The target is the chemotaxis response regulator CheY from Gracilibacillus.

Target sequence: MKKTVIIADDSRFMRHWLKQTIEKHHYLVIAEASTGLESIKAYQQHKPDIIILDIIMPKSNGLDALKKIKGLDPCANVIMVSSLATHDNVTRALHHGAKDFIIKPHFHNLIQIMDNIFD

Starting nanobody, numbered sequentially rather than by an antibody scheme: QVQLQESGGGLVQAGGSLRLSCAASAAGYPVKNMGWYRQAPGKERAAAAAATDLGFTMAADSVKGRFTISRDNAKNTVYLQMNSLKPEDTAVYYCAAEVLIRGLQDYWGQGTQVTVSS

In silico complex, binder last:
């Protein structure tokens, strides 16, 4: 049975390439979100095995979405992605329980990171 | 107002080459990602290639090594060099640009037919 994934990113090109990368392996993208609020709602509705969450999205900070999702489900598997990988953003993401952090569009490590969650 | 001007396309024999271009008029707003989606007959529109404003490029596996995207940020223009064309590359190619106005907004060209005959 395929593990389920939600992708939250405001870029249609990025969501397309994330989905293409992920679905070539034993994963299924079951929902997409373009805002932090949409990502929280999608998480609650679908309860995916993994959510991939952009830090910078319109109208909300992805770090705030991470905190809310982990508050709703402490076992949530959240992987953060960003085009802005400052020391502060990486540190805050990991502090709030993200499994890992990836710099867009360098997705070559993504599948290994996802696989490592499930051993 | 954001407008995309597409050019290129047409009919070519398999093994041939075509070059597409797309220029965005974005009134000074940052153009983040630009590239092409393509829609073959009876298929869903899918991303073929794109370039970020930071110089990174991405391409679908089906075109990797044959299509090369390049970008002139000063002109907000992307170019798609399509080499070693195959009949399965036959599609309408839609330029797409993601422009930062009050959030990232999608803009689409009218589409350019590419037909590859055997």

The structures and binding effects described here are plausible, but all are computed and none is measured.

In the first round, the A50E/E98L variant is predicted to bind far more weakly than the starting nanobody, which remains the reference. No reliable complex emerges. In the reference, A50 in CDR2 lies against target F13 and W17, while E98 in CDR3 hydrogen-bonds to target S11 and the backbone of R12 and F13. Leucine cannot make those bonds, and glutamate brings charge to an aromatic surface, so either mutation could be responsible.

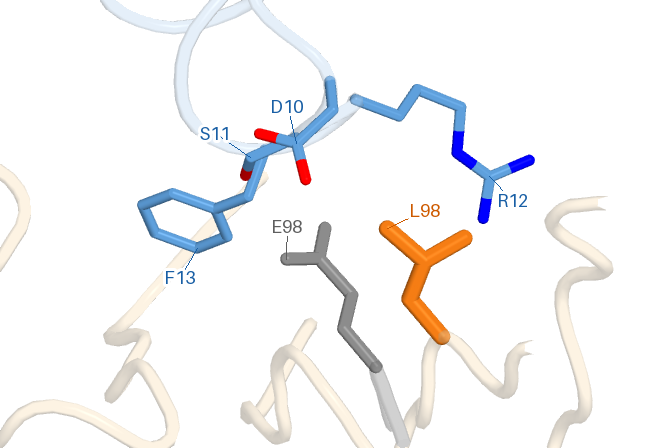
E98L beside target D10, S11, R12 and F13, with the old side chain gray, the new one orange and target residues blue. These views use one predicted model apiece and draw its polar contacts as dashes; the description keeps to bonds found in a majority of the models.

When G35Y, L104Y and D106Y are introduced, the predicted complex is much weaker, with no dependable geometry. G35 in CDR1 only grazes target F13. In CDR3, L104 rests on target D10 and S11, and D106 forms a salt bridge with target R12. The tyrosines remove that charge pair and may crowd the interface.

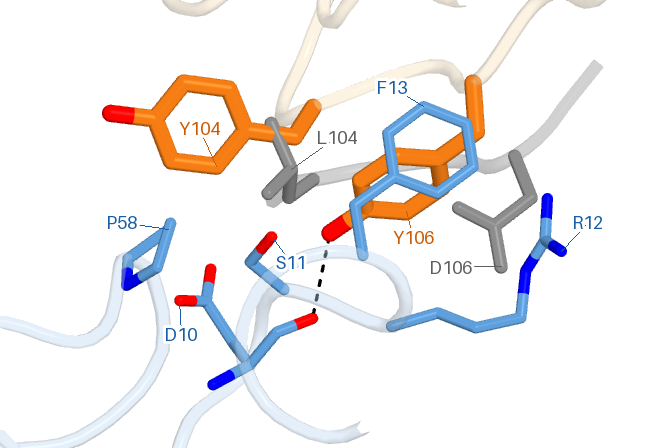
D106Y and L104Y with target D10, S11, R12, F13 and P58.

With M58L and D106E, the binder is expected to hold the target far less strongly. E106 keeps the salt bridge to target R12. However, M58 in CDR2 spans target M14, W17 and P105, whereas leucine reaches only W17. The branched side chain may lack the reach of methionine, although the mutations are not tested separately.

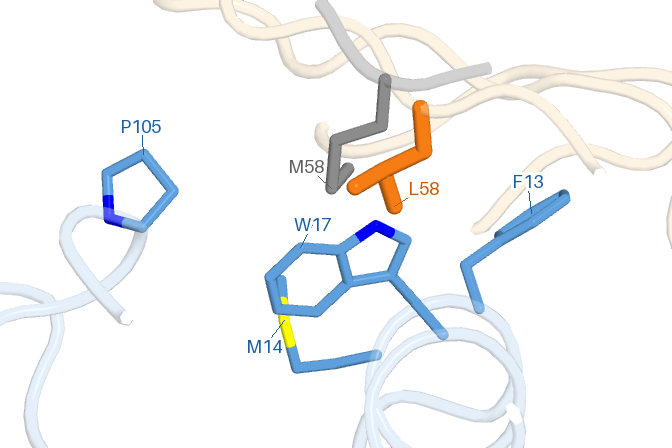
M58L with target F13, M14, W17 and P105.

Relative to the reference, A50R and G103M make the predicted interaction much weaker, and its arrangement is uncertain. Arginine puts a long, charged side chain where alanine meets target F13 and W17. Methionine adds bulk to a CDR3 glycine that merely brushes target P58, and may also restrict the loop.

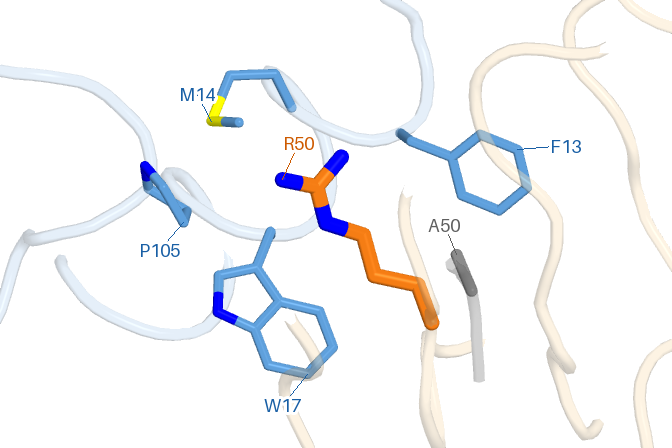
A50R with target F13, M14, W17 and P105.

The binder bearing A50V and A59G underperforms the reference in the predictions. V50 retains target F13 but loses W17, and framework A47 also loses F13. Position 59 in CDR2 stays at the edge of target W17. Even modest growth at position 50 may shift the fit, though the flexibility of glycine could contribute.

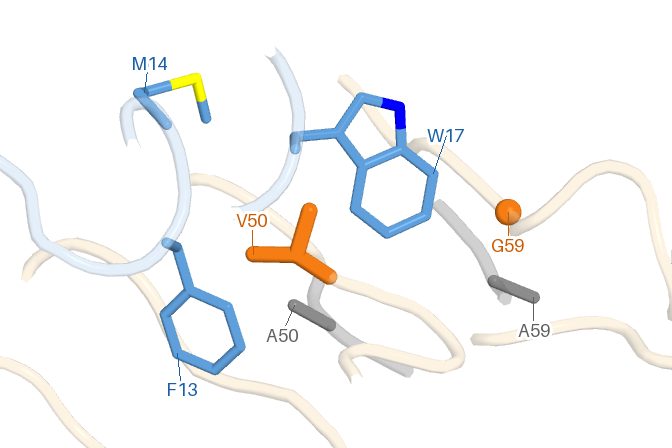
A50V and A59G near target F13, M14 and W17.

Grafting G35D, A50L and L104D onto the reference greatly loosens its modelled grip and leaves the binding mode unresolved. D35 would put a charge beside target F13, L50 needs more room than alanine against target F13 and W17, and D104 could be repelled by target D10.

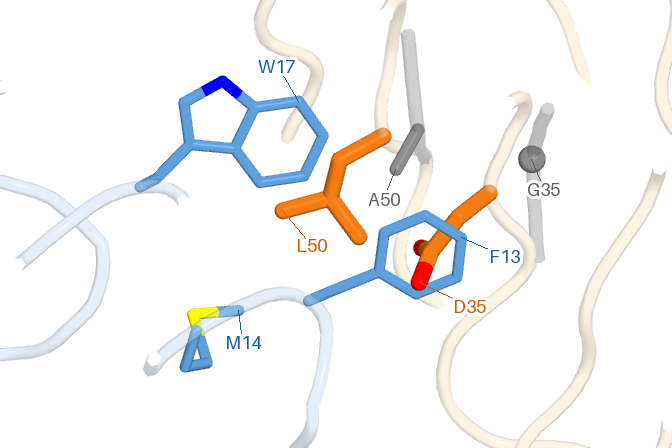
A50L and G35D, laid onto the reference pose, with target F13, M14 and W17.

Set against the reference, the A59W/A96E/D106Q variant is predicted to bind much more weakly. No trustworthy structure is obtained. Glutamine gives up the charge that pairs with target R12, glutamate replaces the nonpolar contact of CDR3 residue A96 with target F13, and tryptophan adds a large ring near target W17.

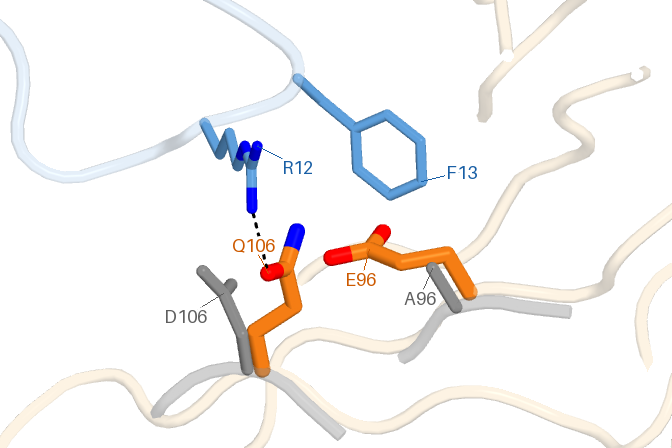
D106Q and A96E with target R12 and F13.

Introducing M34I, T52V and L104G gives a weaker computed complex. Position 34 in CDR1 remains marginal to target F13. In CDR2, V52 reaches target F13 and M14, where threonine has no steady contact, and binder K32 gains a salt bridge to target D10. Glycine, however, abandons the contacts of L104 with target D10 and S11, and binder A47 and F56 lose target F13 and H106, respectively. These losses appear to outweigh the gains.

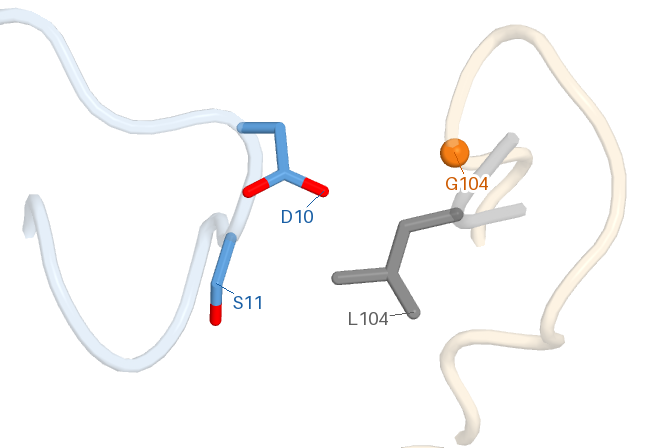
L104G beside target D10 and S11.

If the binder carries E98Q and D106E, it is expected to bind far less strongly. Its placement is unclear, despite the conservative chemistry. Since E106 can still pair with target R12, suspicion falls on Q98, whose neutral amide may be a poorer partner for target S11 and the backbone of R12 and F13.

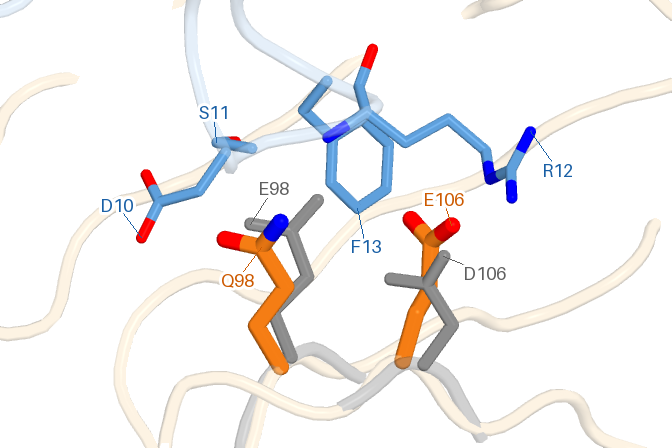
E98Q and D106E, laid onto the reference pose, with target D10, S11, R12 and F13.

Compared with the reference, G35I and D106E make the predicted interaction neither clearly stronger nor weaker, and they are not retained. I35 settles against target F13 and E106 preserves the bridge to target R12. Binder N33 and M58 gain F13, but framework Y37 loses target R12 and F13, and A47 loses target H16. Glutamate thus seems tolerable at 106, which points toward M58L and E98Q as the earlier liabilities, unless I35 compensates here.

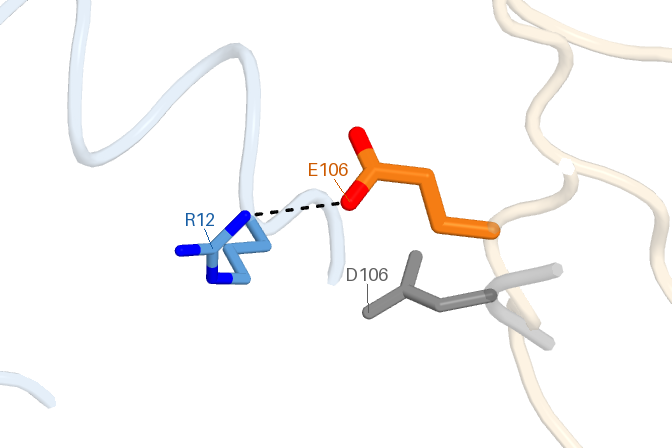
D106E with target R12.

The binder bearing N33D, A96V and E98I falls far below the reference in predicted binding and cannot be placed reliably. Isoleucine removes the hydrogen bonds from E98 to the target's S11–F13 segment, again a likely cost. Aspartate also alters the CDR1 hydrogen bond to target S11, and valine adds bulk against target F13.

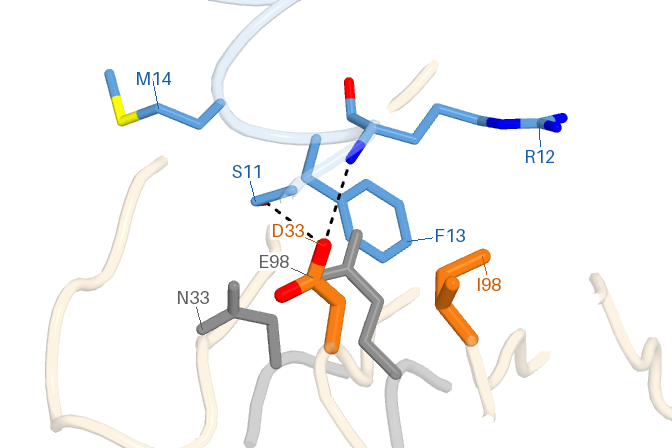
E98I and N33D with target S11, R12, F13 and M14.

Adding L104T and D106W to the reference sharply loosens its predicted hold, and no convincing complex forms in the model. Threonine offers less nonpolar surface to target D10 and S11, and tryptophan cannot form the salt bridge with target R12. Every variant so far without an acid at 106 fares badly, though each carries other mutations.

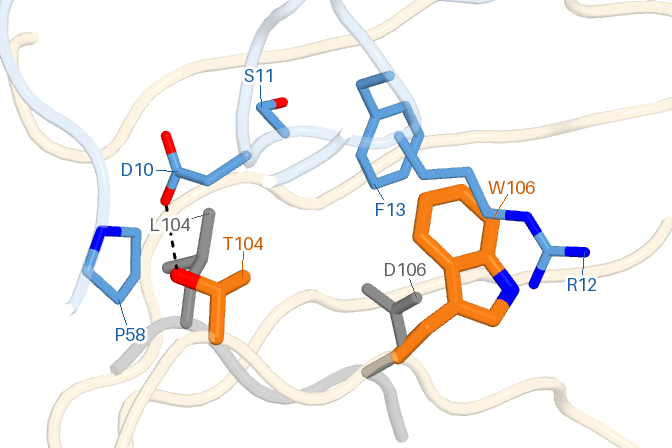
L104T and D106W with target D10, S11, R12, F13 and P58.

The T52I/M58K/L104R variant is modelled as a much weaker binder than the reference, with an undetermined orientation. Lysine brings charge to the hydrophobic patch of target M14, W17 and P105. Any attraction between R104 and target D10, or new contact from I52, is apparently insufficient.

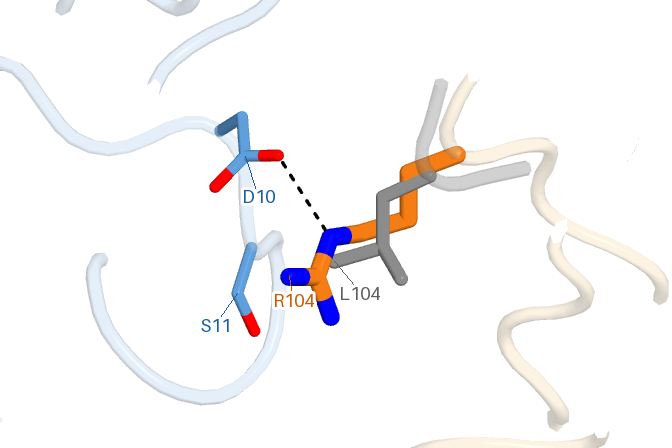
L104R beside target D10 and S11.

When M58V and A96F are introduced, the predicted complex is weaker. V58 meets target F13 and W17 but gives up M14 and P105, as leucine does. F96 still contacts target F13, while binder E98 no longer lies against it. Binder Y37 trades target R12 for H16, A47 gains a backbone hydrogen bond to target Q20, and F56 loses target H106. The shorter reach at 58 is a plausible cause, although the new ring may also disturb the fit.

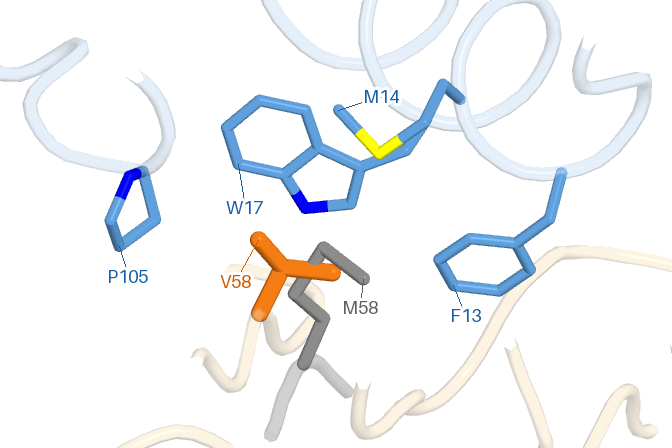
M58V with target F13, M14, W17 and P105.

Given G35F, A50I and T52D, the binder is expected to bind much less strongly, and its position is not established. Larger side chains at 35 and 50 may compete for space around target F13, while D52 puts an acid near target F13 and M14.

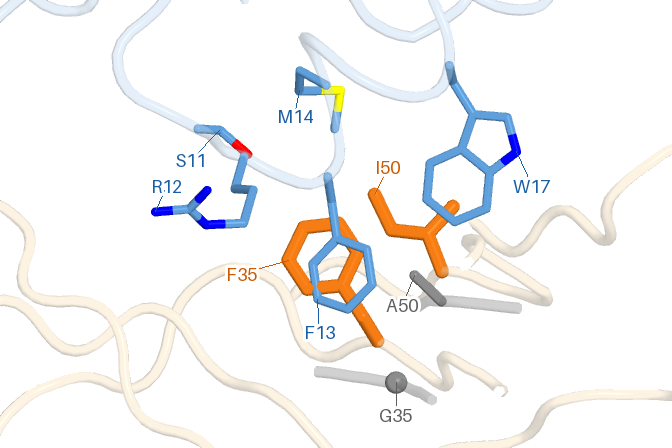
A50I and G35F, laid onto the reference pose, with target S11, R12, F13, M14 and W17.

Relative to the reference, F56H and L104V leave the predicted interaction about the same, and neither is kept. H56 in CDR2 retains target P105 but loses H106, and V104 retains target D10 but loses S11. The lost contacts seem dispensable.

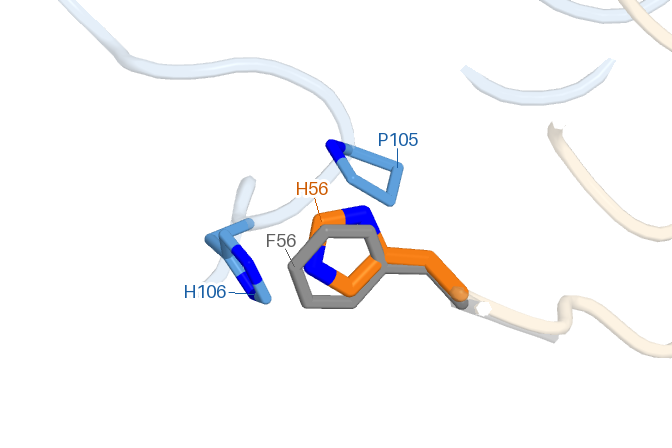
F56H with target P105 and H106.

The binder bearing N33Q and T52M outperforms the reference in the predictions and takes its place. Q33 exchanges the hydrogen bond to target S11 for contact with F13, and M52 reaches target F13 and M14, which threonine does not steadily engage. Binder F56 trades target H106 for M14, and M58 loses target P105. Fuller burial of F13 and M14 may explain the gain, but V52 makes the same contacts in a weaker variant, so M52 cannot be credited alone.

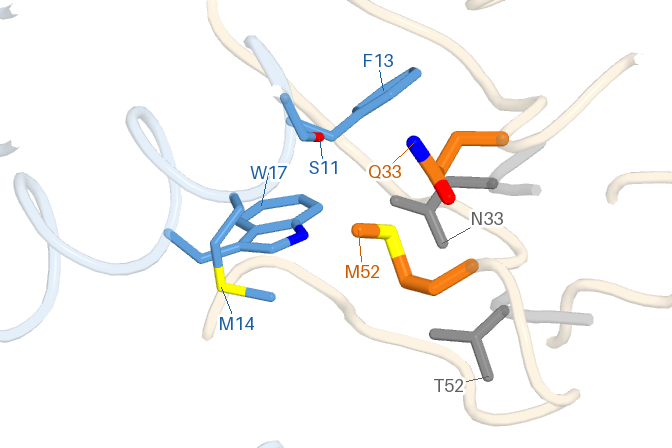
N33Q and T52M with target S11, F13, M14 and W17.

Grafting G35P, L54E and A59V onto this new reference improves its predicted grip, and all are kept. P35 lies against target F13, which glycine only skims. In CDR2, E54 adds a hydrogen bond to target S83, which leucine can merely touch, and the backbone of V59 now bonds to target W17. In the framework, Y37 gains target H16 and a hydrogen bond to the backbone of target F13, while the backbone of R45 bonds to H16. Binder M52 loses target F13 and M14, and A96 loses F13. The interface seems to resettle around new hydrogen bonds, with no single mutation isolated as the cause.

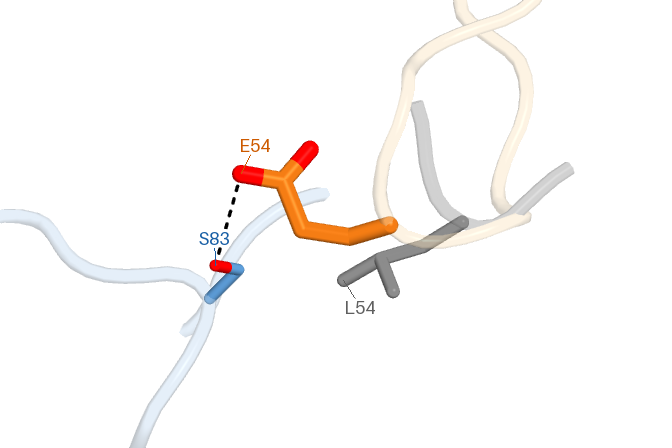
L54E with target S83.

The best design overall carries N33Q, G35P, T52M, L54E and A59V. It is predicted to bind far better than the starting nanobody, through a confidently modelled interface.

Final sequence: QVQLQESGGGLVQAGGSLRLSCAASAAGYPVKQMPWYRQAPGKERAAAAAAMDEGFTMVADSVKGRFTISRDNAKNTVYLQMNSLKPEDTAVYYCAAEVLIRGLQDYWGQGTQVTVSS

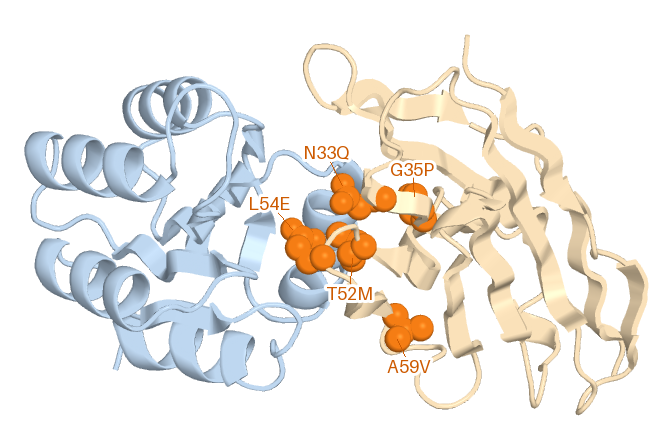
The final complex, with the target pale blue, the binder pale orange and side chains that differ from the start as orange spheres.

The predictions favor a close, mostly nonpolar fit around the target helix bearing F13, M14, H16 and W17. Binder P35, Y37, A47 and A50 surround F13, and a long, flexible methionine at 58 spans target F13, M14, W17, P105 and F107 in the final model. Binder F56 covers target K104 and P105, and L104 covers target D10 and S11, with histidine and valine, respectively, tolerated together. Around this core, the models favor acids: E98 for target S11 and the adjoining backbone, aspartate or glutamate at 106 for target R12, D61 for target K24 and E54 for target S83. Q33 and M52 arrive together with a predicted gain, but the final contacts do not explain their value.

The predictions argue against enlarging A50, placing aromatic rings or charge at 35, shortening or charging 58, and removing the acid at 98 or 106. Because every round combines mutations, these preferences are inferences from recurring patterns.